A methionine set between two glycines in a loop is the most distinctive residue of this site on the archaeal UPF0045 protein MTH_1187. The site also takes in neighbouring strands, other loops and one face of a helix.

Target sequence: MITAELTVIPLGTCSTSLSSYVAAAVEALKKLNVRYEISGMGTLLEAEDLDELMEAVKAAHEAVLQAGSDRVYTTLKIDDRRDADRGLRDKVESVKEKI

Starting minibinder, 78 residues: DFEFSEKEMEEMFAANGGGAAIAAMGAAYFEKNGTEQADPLFNYYFNHYKKYKGEEEAEYYRASMRAKFDEIKAVVQQ

Backbone model:
Amino acid sequence: MITAELTVIPLGTCSTSLSSYVAAAVEALKKLNVRYEISGMGTLLEAEDLDELMEAVKAAHEAVLQAGSDRVYTTLKIDDRRDADRGLRDKVESVKEKI
Amino acid sequence: DFEFSEKEMEEMFAANGGGAAIAAMGAAYFEKNGTEQADPLFNYYFNHYKKYKGEEEAEYYRASMRAKFDEIKAVVQQ
Repeated sequence: MITAELTVIPLGTCSTSLSSYVAAAVEALKKLNVRYEISGMGTLLEAEDLDELMEAVKAAHEAVLQAGSDRVYTTLKIDDRRDADRGLRDKVESVKEKI
Repeated sequence: DFEFSEKEMEEMFAANGGGAAIAAMGAAYFEKNGTEQADPLFNYYFNHYKKYKGEEEAEYYRASMRAKFDEIKAVVQQ
């Protein structure tokens, strides 16, 4: 299981509502099988593997370009826990208590 | 157009999350106005996020939101 924090920020925008660019990214994510949640940090993603994650990232990034942004700044933080299936099942409570 | 209405800010928070939303709104402002007013601008957007989500939620994310805002401030200047 892979979790990530995705931020897609349109730059170089003119006359178009900023919220329309963000909406385009969210709509692109809705068409895919990744899980996402809106949080105070940004958009949290959950994917089974890297290919699935990167497809979602590319789709969101390209959606903002297609909406009319001339420069898109995208950051992605990936937590790929291949060691976690054993530890994470034993420590689900600690994940829920994260600060 | 360097300010967002309260409705626009709420839409951004709902669609993009607080930190990403504040960074995006900050970027739009910085591209037009420069970065001189970054501190009061962050406080302005953060206070609206606090109204939207409540004080406990907002304070929990304050540091991460500030970090994103500072990052985009640097990026826009490049």

That methionine is the target's Met41, and the binder's Tyr61 and Lys68, both in helix 4, rest against it. Binder helix 1 lies along the target's Leu18 and Val22, while helix 2 reaches from the target's Gly40 to its Leu11. Each mutant carries swaps in the binder and is compared with the working design, the best so far. All structures and effects on binding are computed predictions, not measurements.

Problem. Does M12V/A15E disrupt the binder's association with the target?

Solution. No, predicted association is essentially unaffected, and the swaps are dropped. In helix 1, the shorter Val12 keeps the target's Leu18 and Ser19 but loses its Val22. New contacts, from binder Glu15 to target Ala23 and binder Ala24 to target Leu18, may compensate.

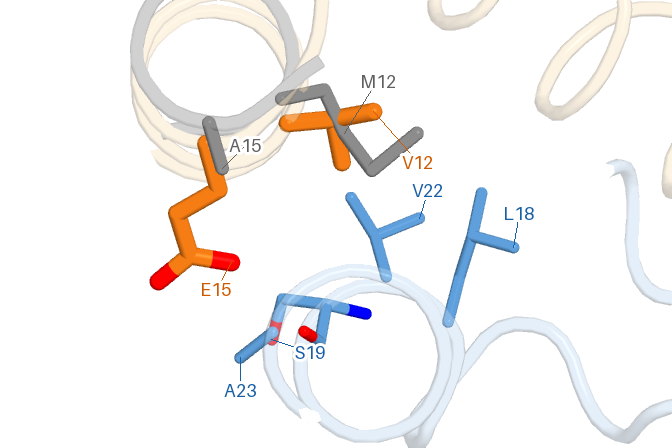
M12V/A15E, with old side chains gray, new ones orange, and target Leu18, Ser19, Val22 and Ala23 blue. Throughout, dashed lines are the polar contacts of just the one model drawn; the discussion ignores those that don't recur across predictions.

Problem. How would you characterise the impact of Y49K on the bound state?

Solution. The modelled bound state is greatly destabilised, with no reliable placement of the binder. Its Tyr49, in helix 3, only grazes target Gly40, so the ring may matter more for supporting the binder's fold.

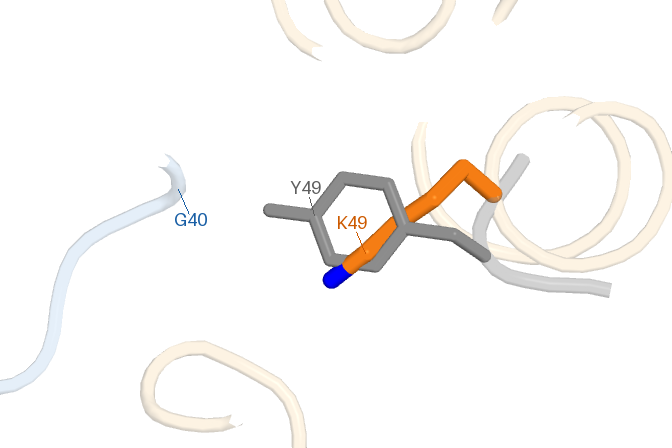
Y49K near target Gly40, overlaid on the earlier pose.

Problem. Does the A27V/Y61F mutant show enhanced affinity over the working design?

Solution. No, predicted affinity is sharply diminished, and the pose becomes uncertain. Binder Ala27, in helix 2, originally brushes target Ile9 and Leu11, while binder Tyr61 covers target Gly40 and Met41. Added bulk, the missing hydroxyl or both could be responsible.

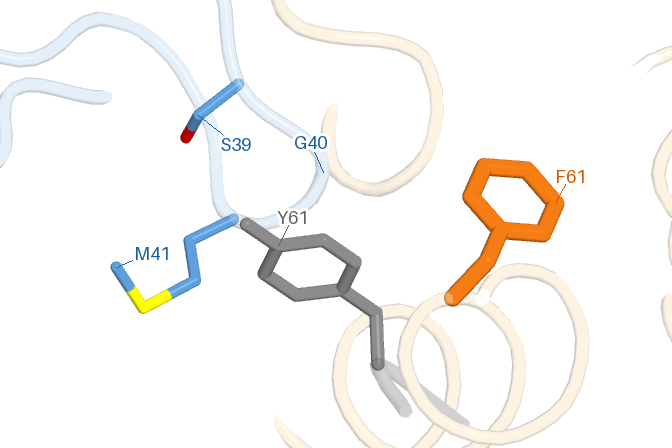
Y61F near target Ser39, Gly40 and Met41, overlaid on the earlier pose.

Problem. Is A14K/N16F/E57T favourable or unfavourable for binding?

Solution. Neither; it is predicted to be neutral and is not kept. Binder Phe16 meets target Val22 as asparagine does, and position 14 still skims target Ile38. Binder Thr57 gives up only a marginal touch on target Gly40.

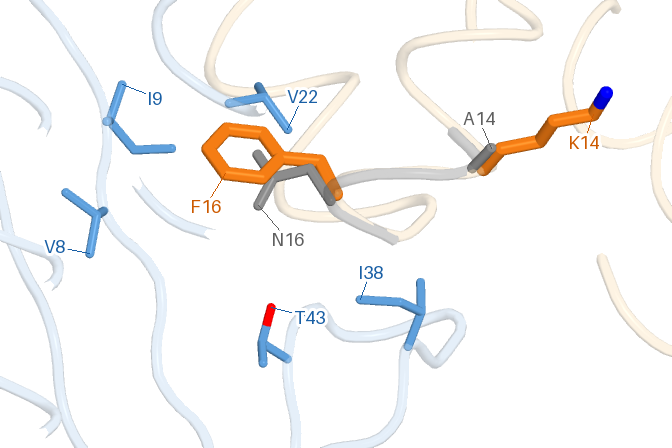
A14K/N16F with target Val22, Ile38 and nearby residues.

Problem. Does A27V/Y61F/K68E disrupt association?

Solution. Yes, predicted association is severely disrupted, leaving no dependable pose. Binder Lys68 forms a salt bridge with target Glu5 and a hydrogen bond with target Thr7. Glutamate could repel that acid, but the other two swaps already fare very badly without it.

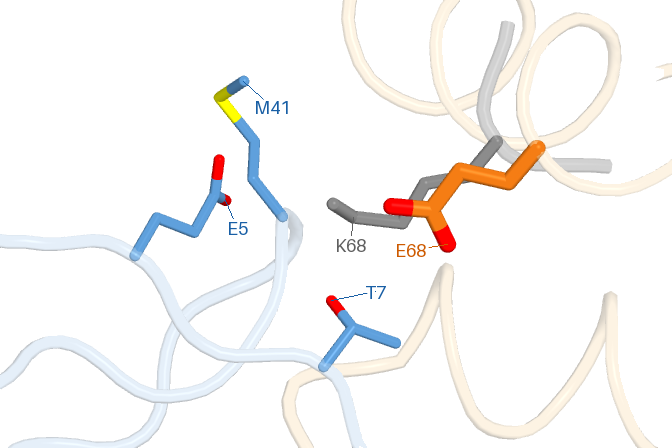
K68E with target Glu5, Thr7 and Met41.

Problem. What is the impact of E31D on the bound state?

Solution. The computed bound state is strongly destabilised, and no clear pose emerges. Binder Glu31, in helix 2, lies against target Leu11 and hydrogen-bonds to the backbone of target Gly12. Aspartate keeps the charge but is one carbon shorter, suggesting that reach matters.

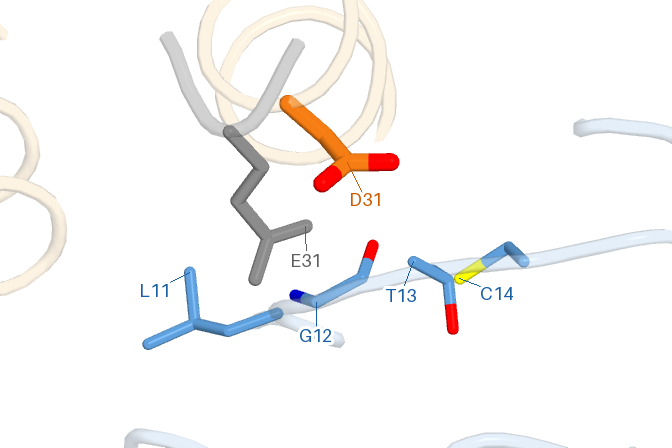
E31D with target Leu11, Gly12 and Thr13.

Problem. Does the E71D mutant show enhanced affinity?

Solution. No, predicted affinity is comparable, so the binder keeps Glu71. Here in helix 4, the shorter acid still touches and hydrogen-bonds to target Tyr73. Binder Ile72 loses target Leu11 at no evident cost.

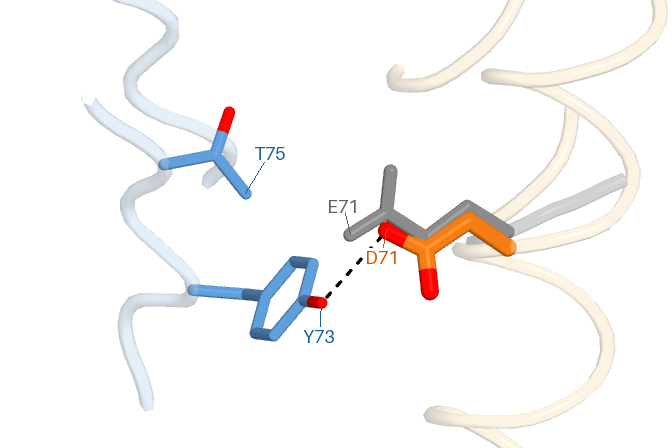
E71D with target Tyr73 and Thr75.

Problem. Is M12F/K68Q favourable or unfavourable for binding?

Solution. Favourable, by prediction, and this becomes the working design. Binder Phe12 holds target Leu18 and Ser19 but releases Val22, and binder Ala24 gains target Leu18. Binder Gln68 gives up the salt bridge while keeping target Thr7 and Met41. The ring may cover the target's leucine better, though neither swap is tested alone.

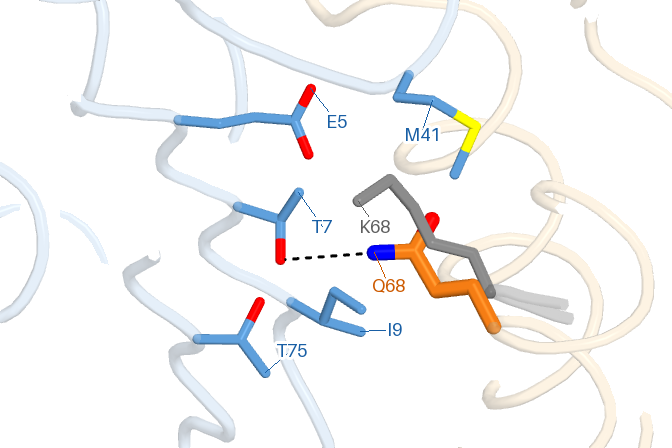
K68Q with target Glu5, Thr7 and Met41.

Problem. Does Y60H/V75S disrupt association?

Solution. Yes, modelled association is badly disrupted. In helix 4, position 60 has no lasting target contact either way, and binder Ser75 retains valine's contacts with target Arg71 and Tyr73. Binder Glu71, however, loses its hold on that tyrosine, which may outweigh a new hydrogen bond from binder Glu31 to the backbone of target Thr13.

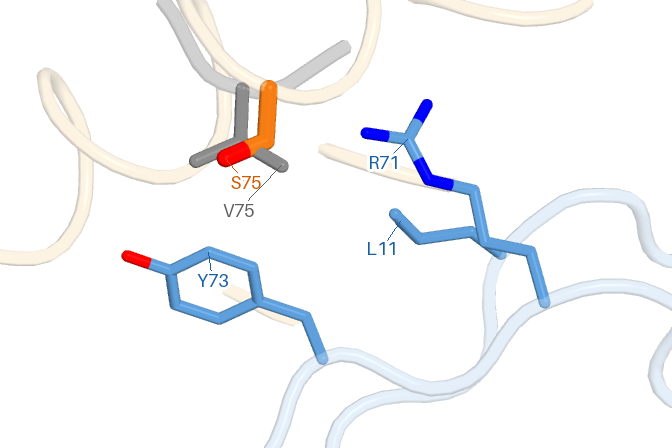
V75S with target Leu11, Arg71 and Tyr73.

Problem. How does E31D/Q68K affect the bound state?

Solution. It is predicted to be greatly destabilised. Binder Asp31 merely touches target Gly12, losing both the backbone hydrogen bond and target Leu11. Binder Lys68 keeps target Thr7 but leaves Met41, and binder Ala20 loses target Thr7. E31D is the likelier cause, given its effect alone.

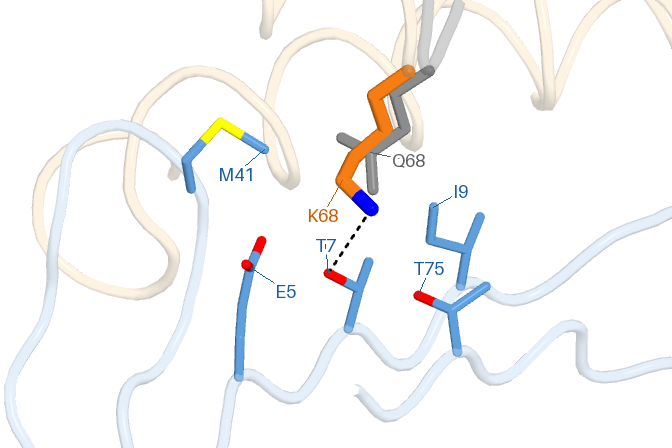
Q68K with target Glu5, Thr7 and Met41.

Problem. Does the N16M mutant show enhanced affinity over the working design?

Solution. Yes, predicted affinity is enhanced, and the swap is carried forward. This helix 1 position contacts target Val22 before and after. A flexible, nonpolar methionine probably suits that valine better than a polar amide does.

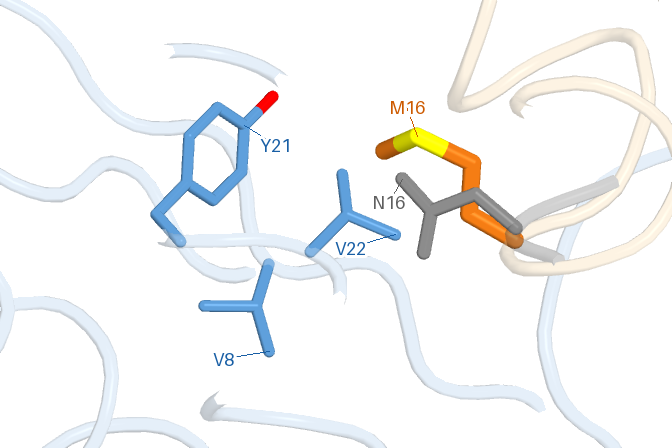
N16M with target Val8, Tyr21 and Val22.

Problem. Is A15M/A27L/V76Q favourable or unfavourable for binding?

Solution. Strongly unfavourable, as computed. Binder Met15 settles onto target Val22, Ala23 and Val26, while positions 27 and 76 stay marginal. Binder Glu31 gains the backbone of target Thr13, but both it and binder Ile72 lose target Leu11, perhaps displaced by the larger residue at 27.

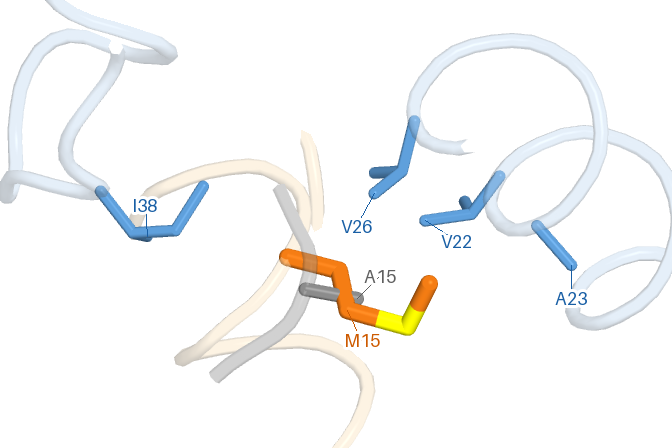
A15M with target Val22, Ala23 and Val26, the old binder overlaid on the new pose.

Problem. Does A24V/A27V disrupt association?

Solution. Yes, predicted association is weakened. Binder Val24 keeps target Leu18 and adds Ile9, and binder Val27 now presses on target Leu11. These gains do not explain the decline, though valine's low helix propensity may unsettle helix 2.

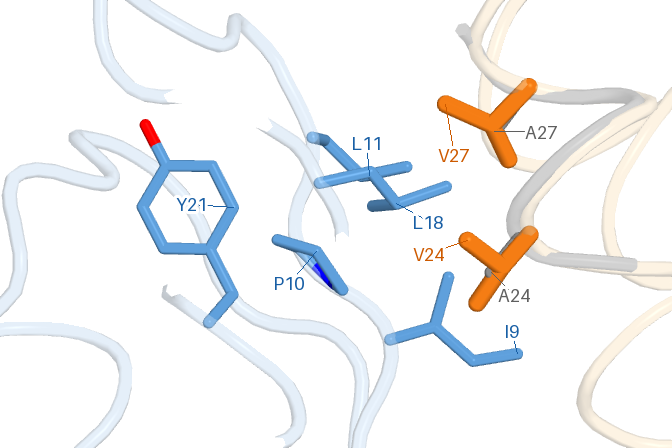
A24V/A27V with target Ile9, Leu11 and Leu18.

Problem. How would you characterise the impact of F4W/F13Y/I72E on the bound state?

Solution. The modelled bound state is heavily destabilised, with no trustworthy pose. In the working design, the loop residue Phe4 meets target Leu18, binder Phe13 grazes target Ile38, and binder Ile72 nestles among target Ile9, Leu11 and Tyr73. Putting a charge into that hydrophobic patch is a plausible cause, though not an isolated one.

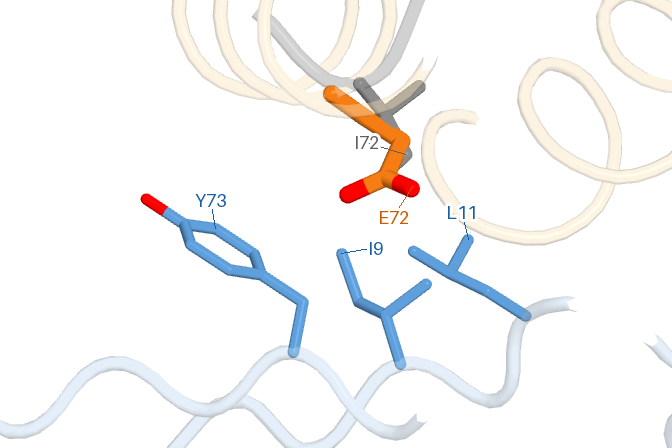
I72E with target Ile9, Leu11 and Tyr73.

Problem. Does the I72T/V75R mutant show enhanced affinity?

Solution. No, expected affinity is diminished. The binder's smaller Thr72 keeps target Ile9 but loses Leu11 and Tyr73, and binder Arg75 brings a like charge near target Arg71. Binder Gln68 also leaves target Met41. New contacts from binder Phe4 and Ala28 to target Ser15 apparently cannot compensate.

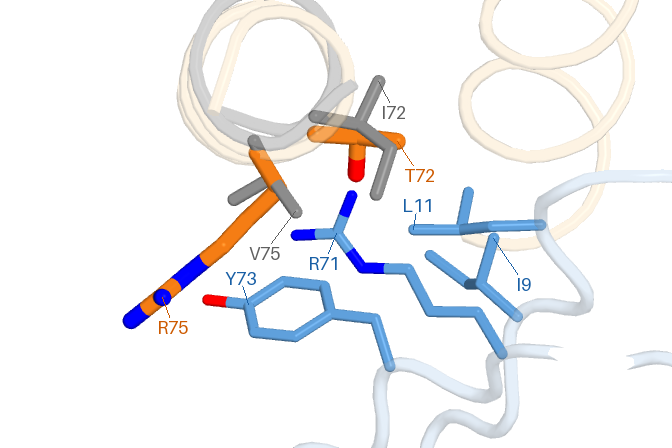
I72T/V75R with target Ile9, Leu11, Arg71 and Tyr73.

Problem. Is F12S/M16W/Y49N favourable or unfavourable for binding?

Solution. Very unfavourable, by prediction. Binder Ser12 lets go of target Leu18 and Ser19, while binder Trp16 still meets target Val22. Binder Asn49 loses a faint touch on target Gly40. Lost hydrophobic cover at 12 and removal of the ring at 49 may both contribute.

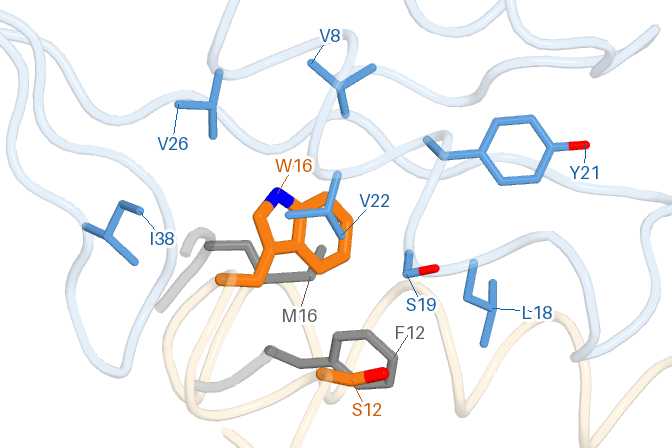
F12S/M16W with target Leu18, Ser19 and Val22.

Problem. Does E8A/F12L/Q68K disrupt association?

Solution. No, predicted association is promoted, and all three swaps enter the working design. Binder position 8 makes no stable target contact either way, and binder Leu12 keeps target Leu18 but not Ser19. Binder Lys68 retains glutamine's contacts, adding packing on target Thr7 and a hydrogen bond to target Thr75. That may help, but lysine's contacts vary between mutants, so it cannot take sole credit.

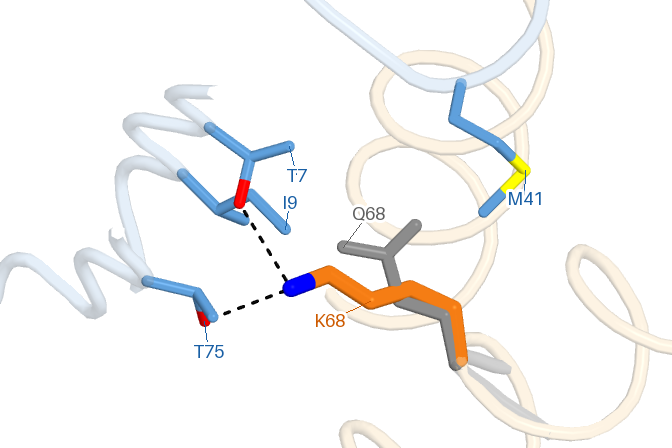
Q68K with target Thr7, Met41 and Thr75, the old binder overlaid on the new pose.

Problem. What does M25W/V75H do to the bound state?

Solution. The computed bound state is greatly destabilised. In helix 2, Trp25 leans on target Leu18, which methionine hardly reaches, and may crowd binder Phe4 off it. Binder His75 still meets target Arg71 and Tyr73, but without valine's backbone hydrogen bond. Binder Ala20 and Lys68 lose packing on target Thr7, and gains elsewhere, including the salt bridge to target Glu5, appear insufficient.

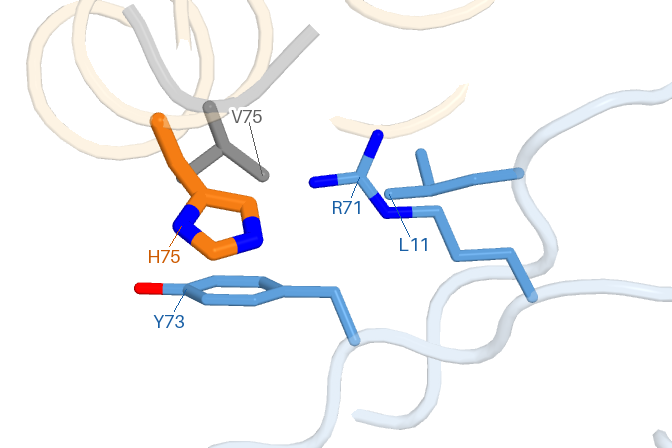
V75H with target Leu11, Arg71 and Tyr73.

The best design overall comes from the E8A/F12L/Q68K mutant. It differs from the start by E8A/M12L/N16M and is predicted to bind far better, with a confidently modelled interface.

Final sequence: DFEFSEKAMEELFAAMGGGAAIAAMGAAYFEKNGTEQADPLFNYYFNHYKKYKGEEEAEYYRASMRAKFDEIKAVVQQ

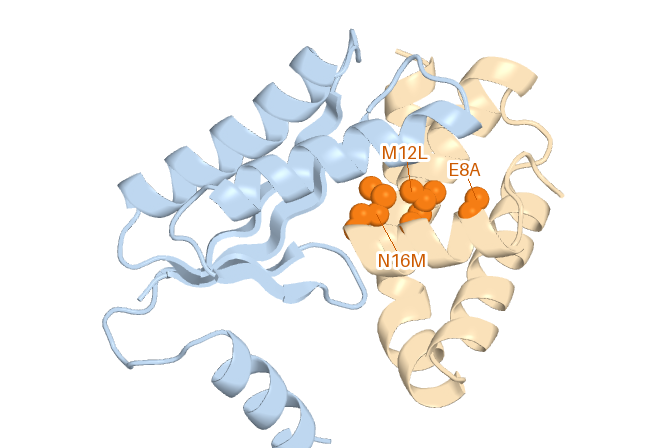
The final complex, with the target pale blue, the binder pale orange and the E8A/M12L/N16M side chains as orange spheres.

The predictions favour nonpolar cover for the target's helix, with binder Phe4 and Leu12 on target Leu18 and binder Met16 on target Val22. That methionine is the only improvement shown by a single swap. The target's Gly40 and Met41 take backbone hydrogen bonds from the binder's small Gly18, Gly19 and Ala20, with binder Tyr61 and Ser64 packed alongside.

At the target's strands, the predictions favour a hydrophobic binder Ile72 against target Ile9, Leu11 and Tyr73, flanked by valine at binder position 75 and either acid at 71. Binder position 68 suits a long hydrogen-bond donor, lysine or glutamine, directed at target Thr7, and the salt bridge appears optional. Binder position 31 seems to need glutamate's reach to the backbone of target Gly12.

The clearest changes to avoid in the binder are shortening Glu31 and replacing Tyr49 with lysine. Combined swaps also argue, less directly, against enlarging its Ala27, putting tryptophan at 25, or placing polar or charged residues at 12, 72 or 75. Extra contacts alone do not ensure better predicted binding.